# Designing a minibinder for a Micromonospora PIN domain protein

The starting design is a 74-residue minibinder whose two helices lie against a PIN domain-containing protein from Micromonospora. All structures and binding outcomes here are in silico predictions, not measurements.

Target sequence: MTAEPQPPVRLILDRSALLGYAVLRTVHVGEPVHEVIEDGVRFGVPVVAAAEALNLATGKDLALLHRLLALPSCALLPERAQDLPELTFWQRRTRRFDLAAAAVAGLTHDAAVLTGEGPGYSDGIPLIHFPG

Starting binder sequence: MKEIVEALYKIIRILYRAIRKLEEILEKYGGKLSPKEVEIIEFIIDELFSLIEAIYDKIEEVEEEEKEEEEEEQ

This is the structural model for those sequences.
Amino acid sequence: MTAEPQPPVRLILDRSALLGYAVLRTVHVGEPVHEVIEDGVRFGVPVVAAAEALNLATGKDLALLHRLLALPSCALLPERAQDLPELTFWQRRTRRFDLAAAAVAGLTHDAAVLTGEGPGYSDGIPLIHFPG
Amino acid sequence: MKEIVEALYKIIRILYRAIRKLEEILEKYGGKLSPKEVEIIEFIIDELFSLIEAIYDKIEEVEEEEKEEEEEEQ
């Protein structure tokens, strides 16, 4: 049995980054996302962040989110049972499960979290901030 | 077709990069620019965003046409 090559996840998008992408006019989100796409690597999206963004977006923004999430460059990242201790820790620090999931994903993949809610993460993970 | 969509995504990246460069100019040199120069740069930024939006509309059209062709072949 041979393993298929998987491009690495180089960037994590949290809920704020997803919504910022969908409006198309947030260059600090658009540029890094499209850099990942052209470089042939992946951006990671925690499933809870995707679910929340899909519930908040409407109209053209919603259609754009579905397109973004369907790209081959998108890695939908489910919460894993083995991550329960880290999810619990980050839930306590962030008080938000979507931020906690993004923090755990960033640490798991050694990838920065692209976020407009940087203060919500406190310390301990690499962030790329955009004006939220 | 897939090749056209890939090319359009490359153009979107180029446009976002251009917008980023223009915003850097405003940030670094805005105090040295005349109000008219700032207005011209802001106009160009807005037009580049509008072009990105138009390209996404075209990508959506192409993908809808491909989906319809696949359904007709069934």

Binder helix 1 follows the helical stretch of the target from V27 to E38. On it, Y9 and I12 rest against target H34, I19 meets target V27, and R13 and R20 pair with target glutamates. Binder Y16 lies across target V27, G30, E31 and H34 and hydrogen-bonds to the backbone of target L24.

Binder helix 2 engages the target loop holding L24 and R25 through D46, F49, S50 and E53. Farther along, binder Y56, E60 and E63 reach target R67.

Each mutant is made from, and compared with, the best design so far, called the incumbent. Mutations always refer to binder positions.

## Mutant 1

Following D to H at position 46 and E to D at position 60, predicted binding is greatly reduced. Binder D46 forms a salt bridge with target R25, which a mostly neutral histidine is unlikely to replace. Binder E60 lies against target R67, and aspartate has a shorter reach. The mutant cannot be placed reliably on the target, so neither explanation can be checked. The starting design remains the incumbent.

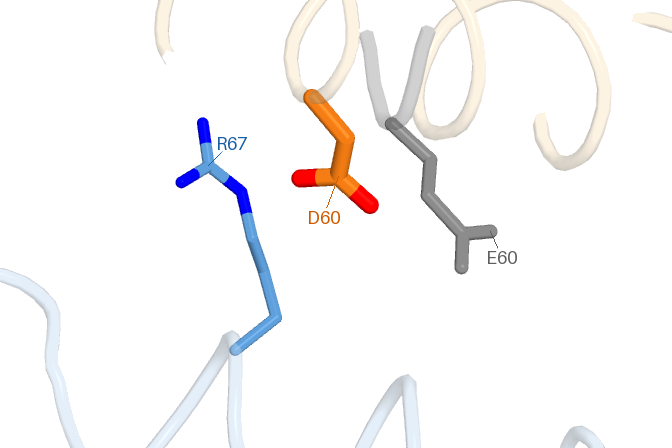
E to D at position 60 beside target R67, with the old side chain gray, the new one orange and target residues blue. Throughout, dashed lines are the polar contacts of just the one model drawn; some don't hold up in repeat predictions, and the text doesn't count them.

## Mutant 2

With Y to F at position 16, E to T at position 23, F to D at position 49 and I to E at position 59, the binder is expected to bind much less tightly. No dependable bound structure emerges. Phenylalanine lacks the hydroxyl that lets binder Y16 bond to the target backbone, and aspartate puts a charge where binder F49 covers target R25 and V27. These are likelier causes than the changes at binder E23 and I59, which only graze the target. All are discarded.

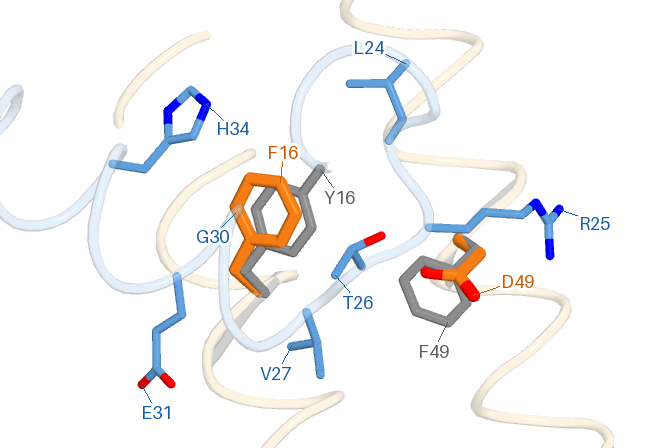
Y to F at position 16 and F to D at position 49, laid onto the earlier pose, with target L24, R25, V27 and H34.

## Mutant 3

Changing Y to T at position 16, R to L at position 17, R to Y at position 20 and E to S at position 63 sharply weakens predicted affinity. Threonine is too small to span the surface under binder Y16. The salt bridges from binder R20 to target E31 and binder E63 to target R67 lose their charges, as does binder R17, at the fringe of target E31. Without a trustworthy pose, these effects cannot be separated, and the incumbent stays.

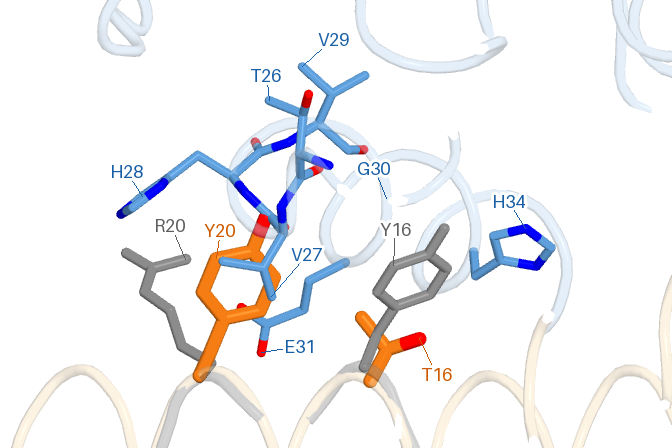
Y to T at position 16 and R to Y at position 20, laid onto the earlier pose, with target V27, H28, E31 and H34.

## Mutant 4

Due to L to N at position 8, the modelled interaction is reinforced. Neither side chain makes lasting contact with the target, but salt bridges appear elsewhere, from binder K10 to target E38 and binder R17 to target E35. Helix 1 may settle a little differently against these acids, though the contacts do not show why. This mutant becomes the incumbent.

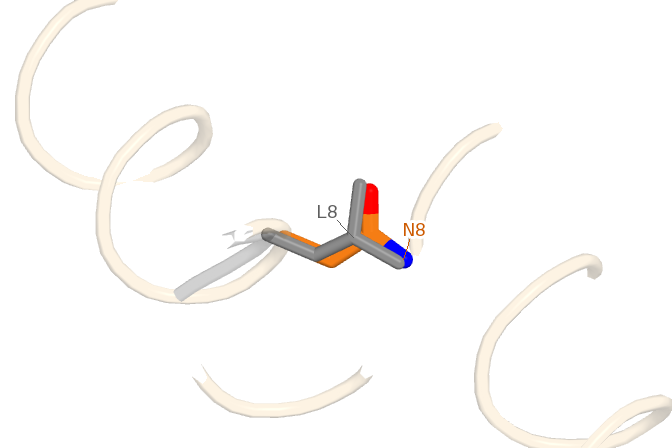
L to N at position 8, with no target residue close enough to draw.

## Mutant 5

Following R to A at position 13 and R to K at position 20, predicted binding is enhanced. Binder A13 still touches target H34 and E38 but gives up the arginine's salt bridges to target E35 and E38. Binder K20 keeps the bridge to target E31 while losing contact with target H28.

Binder R17 switches from target E35 to E38, and binder K10 lets go of target E38. A small residue at position 13 may leave R17 room to reach that glutamate, although neither mutation is tested alone. Both are carried forward.

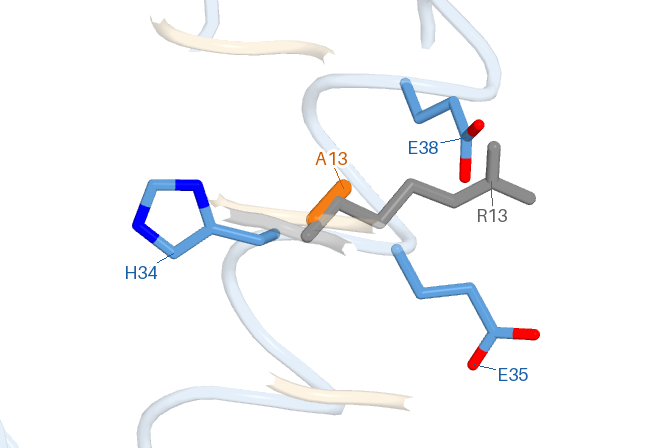
R to A at position 13, with target H34, E35 and E38.

## Mutant 6

With I to A at position 19, E to R at position 53, Y to N at position 56 and E to A at position 72, the binder is expected to bind less tightly. Binder A19 hardly reaches target V27. Binder R53 bonds to the backbone of target L24 but cannot pair with the like-charged target R25. Binder N56 hydrogen-bonds to target R67, giving up the tyrosine's contacts with target Y21, L24 and H34. Position 72 is away from the interface.

The links from binder Y16 to target L24 and binder D46 to target R25 also disappear, suggesting a looser hold on the loop. The incumbent is unchanged.

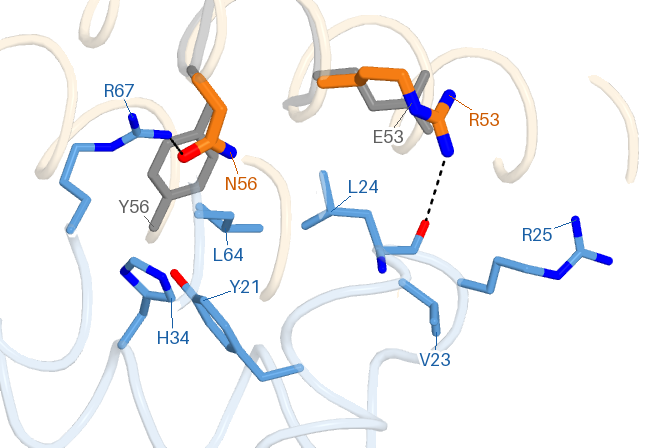
Y to N at position 56 and E to R at position 53, with target Y21, L24, R25, L64 and R67.

## Mutant 7

Changing E to D at position 23, V to I at position 38, Y to H at position 56 and E to D at position 63 improves predicted affinity. Binder H56 stays against target L24 and L64 but lacks the tyrosine's hydrogen bonds to target Y21 and H34. Binder D63 loses the salt bridge to target R67, D23 only brushes target H28, and I38 is outside the interface.

The contacts do not explain the gain, though they suggest that the lost polar links are dispensable. All four mutations enter the incumbent.

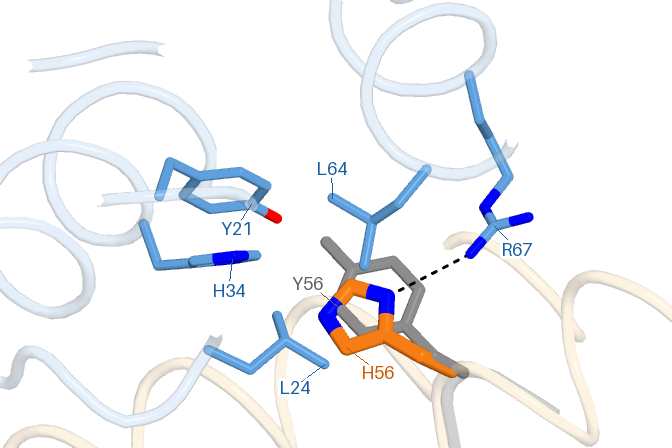
Y to H at position 56, with target Y21, L24, H34, L64 and R67.

## Mutant 8

Due to I to A at position 19 and E to R at position 53, the modelled interaction is undermined. As in mutant 6, binder A19 pulls away from target V27 and binder R53 forfeits the salt bridge to target R25, this time bonding to the backbone of target V23. Binder Y16 and D46 again lose their polar links to the loop. New contacts from binder D23 to target V27 and binder F49 to target T26 apparently do not compensate, and the pair is dropped.

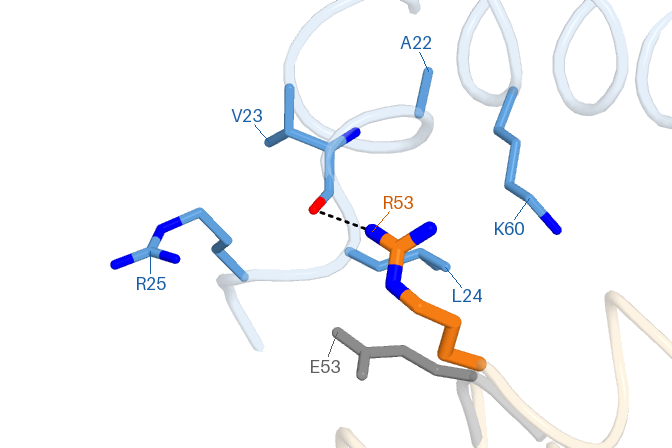
E to R at position 53, with target V23, L24, R25 and K60.

## Mutant 9

Following F to L at position 49 and E to D at position 53, predicted binding is reduced. Binder F49 covers target L24, R25 and V27, whereas leucine only skims R25. Binder D53 keeps the salt bridge to target R25 but no longer lies against target L24. Binder Y16, D46 and S50 lose their bonds to the loop too. The loop therefore seems to need side-chain bulk as well as matching charge. The incumbent stands.

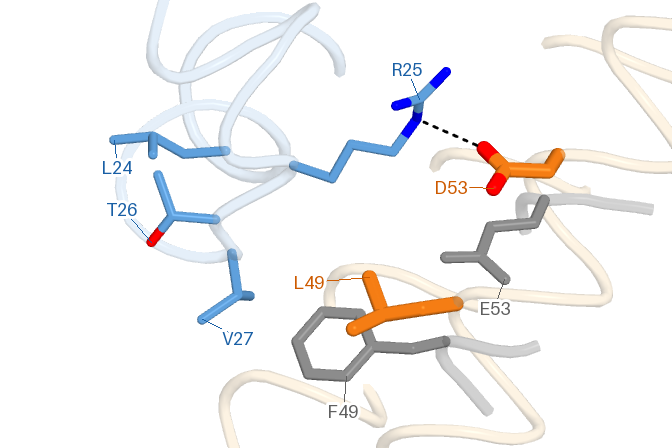
F to L at position 49 and E to D at position 53, with target L24, R25, T26 and V27.

## Mutant 10

With F to Y at position 43 and E to Q at position 47, the binder is expected to bind about as tightly. Neither helix 2 position holds a contact with the target before or after, which probably explains why an added hydroxyl and a removed charge matter so little. Neither is kept.

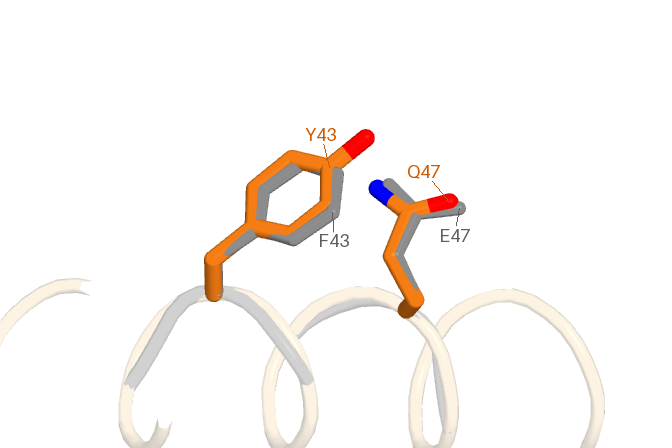
F to Y at position 43 and E to Q at position 47, with no target residue close enough to draw.

## Mutant 11

Changing I to T at position 12, A to G at position 13, I to L at position 19 and F to W at position 49 greatly weakens predicted affinity. Binder T12 still meets target H34 and binder L19 still meets target V27, but binder G13 nearly loses target H34 and E38. Binder W49 extends the ring's coverage to target T26, yet binder Y16, D46 and S50 lose their bonds to the loop.

The larger ring may displace the loop, or glycine may loosen helix 1. None of the mutations is retained.

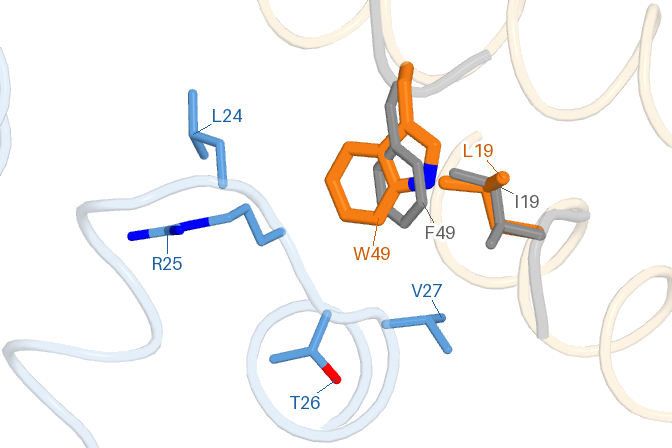
F to W at position 49 and I to L at position 19, with target L24, R25, T26 and V27.

## Mutant 12

Due to I to A at position 19, the modelled interaction is severely undermined. Alanine leaves target V27 largely untouched, and although binder K20 now meets that valine, binder Y16, D46 and S50 lose their bonds to target L24 and R25. The isoleucine's hydrophobic contact probably holds the neighboring loop in register.

This mutation alone could account for the losses in mutants 6 and 8, so they do not establish that arginine at position 53 is harmful. Binder I19 stays.

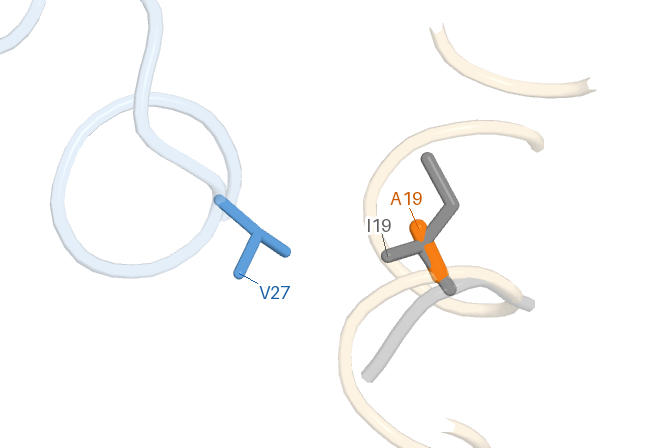
I to A at position 19, with target V27.

## Mutant 13

Following K to A at position 67, predicted binding is essentially unaltered. This binder position lies late in helix 2, and neither lysine nor alanine engages the target consistently. The incumbent keeps its lysine.

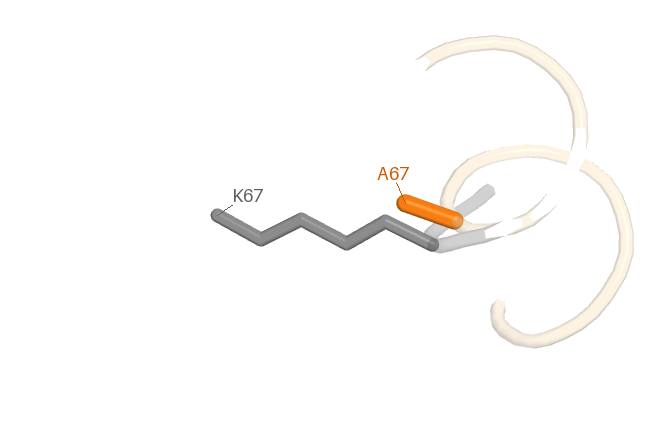
K to A at position 67, with no target residue close enough to draw.

## Mutant 14

With Y to H at position 16, the binder is expected to bind far less tightly. This change alone leaves it without a credible pose. Histidine is shorter and more polar than tyrosine, and presumably cannot both cover target V27, G30, E31 and H34 and reach the backbone of target L24. Binder Y16 is retained.

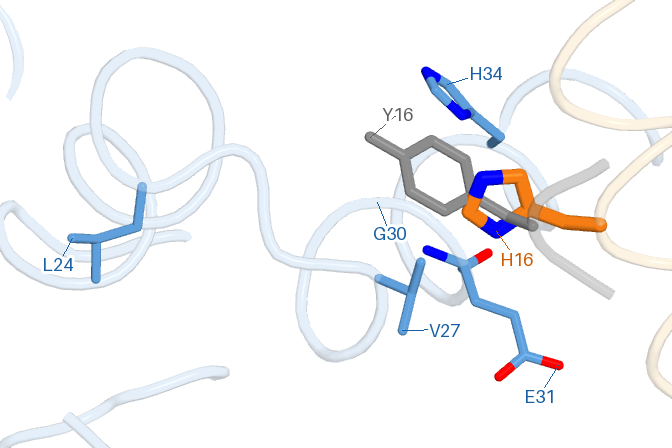
Y to H at position 16, with target L24, V27, G30, E31 and H34.

## Mutant 15

Changing E to A at position 37 leaves predicted affinity about as it is. Binder E37, early in helix 2, has no persistent partner on the target, and alanine gains none. The incumbent carries on unchanged.

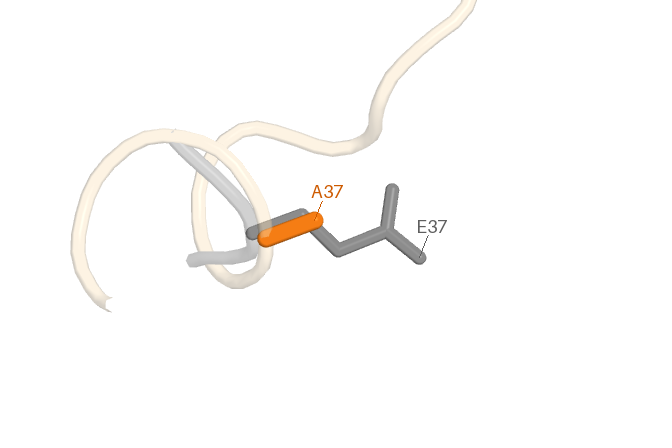
E to A at position 37, with no target residue close enough to draw.

## Mutant 16

After E to A at position 73, the modelled interaction is largely undisturbed. The position sits by the binder's C terminus and stays clear of the target with either side chain, so its charge appears unimportant. The mutation is not adopted.

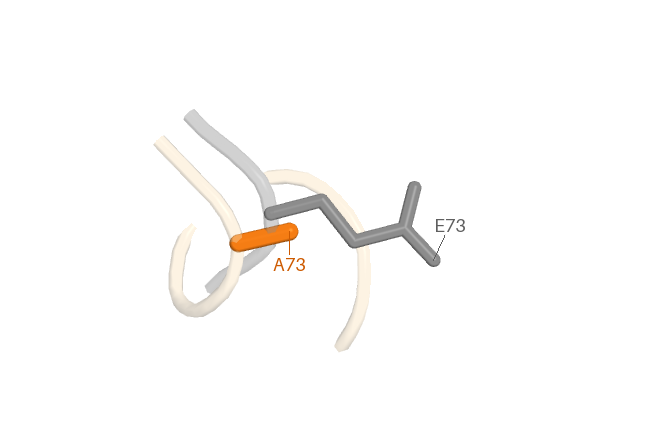
E to A at position 73, with no target residue close enough to draw.

## Mutant 17

Following I to K at position 12, Y to Q at position 16, D to Q at position 46 and E to L at position 53, predicted binding is greatly reduced. Lysine puts a charge where binder I12 meets target H34, glutamine removes the ring of binder Y16, and the acids that pair with target R25 are neutralized. Any of these could contribute, and no reliable pose is available to distinguish them. The incumbent stays.

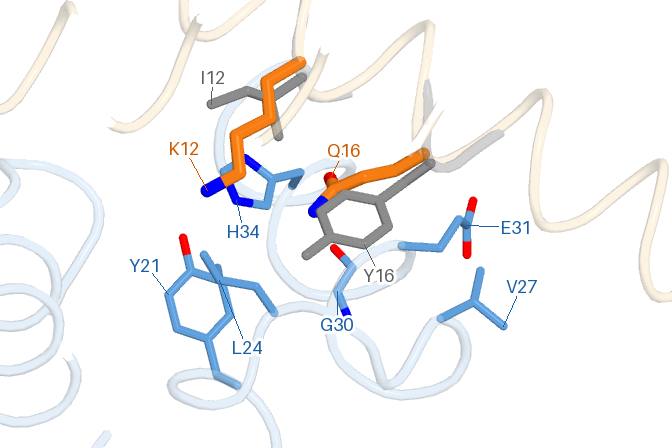
Y to Q at position 16 and I to K at position 12, laid onto the earlier pose, with target L24, V27, E31 and H34.

## Mutant 18

With Y to F at position 16 and D to R at position 57, the binder is expected to bind much less tightly. Binder F16 covers the same target surface as tyrosine but cannot hydrogen-bond to target L24. Binder R57 loses the aspartate's salt bridge to target K60 and may repel that lysine. Binder D46 and S50 also release target R25, and binder F49 leaves target V27. The missing hydroxyl is a plausible cause, but so is the charge reversal. Both mutations are discarded.

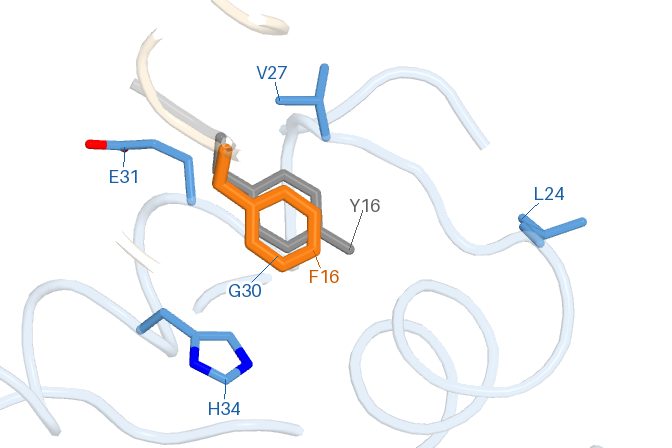
Y to F at position 16, with target L24, V27, G30, E31 and H34.

## The final design

The best design overall is mutant 7, which also carries the mutations of mutants 4 and 5. Its predicted binding is far better than the starting design's, and its interface is modelled with confidence.

Final binder sequence: MKEIVEANYKIIAILYRAIKKLDEILEKYGGKLSPKEIEIIEFIIDELFSLIEAIHDKIEEVDEEEKEEEEEEQ

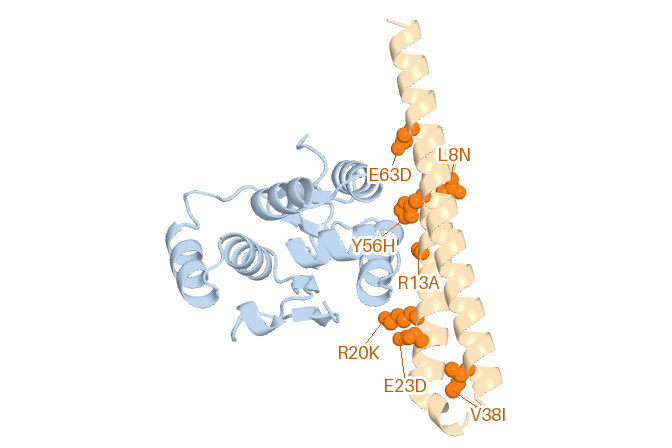
The final complex, with the target pale blue, the binder pale orange and side chains that differ from the start as orange spheres.

## What this target wants from a binder

The predictions favor a close fit around target L24, R25 and V27. The clearest requirements are tyrosine at binder position 16, offering a ring and a hydrogen bond to the target backbone, and a sizable hydrophobic residue such as isoleucine at position 19. Evidence from combined mutations also favors phenylalanine at position 49, with binder D46, S50 and E53 supplying acids and a hydroxyl around target R25.

Around this core, the best model has binder Y9, I12 and a small A13 against target H34. Basic residues at binder positions 17 and 20 pair with target E38 and E31, and binder D57 pairs with target K60. Histidine suffices at binder position 56 against target L24 and L64, and a salt bridge to target R67 appears optional.

The predictions argue against replacing binder Y16 or trimming I19 and, less firmly, against resizing F49 or removing the acids that face target R25 and K60. Extra contacts do not seem to pay when the bonds to the loop are lost. Changes away from the interface are mostly neutral, although position 8 shows that one can help indirectly.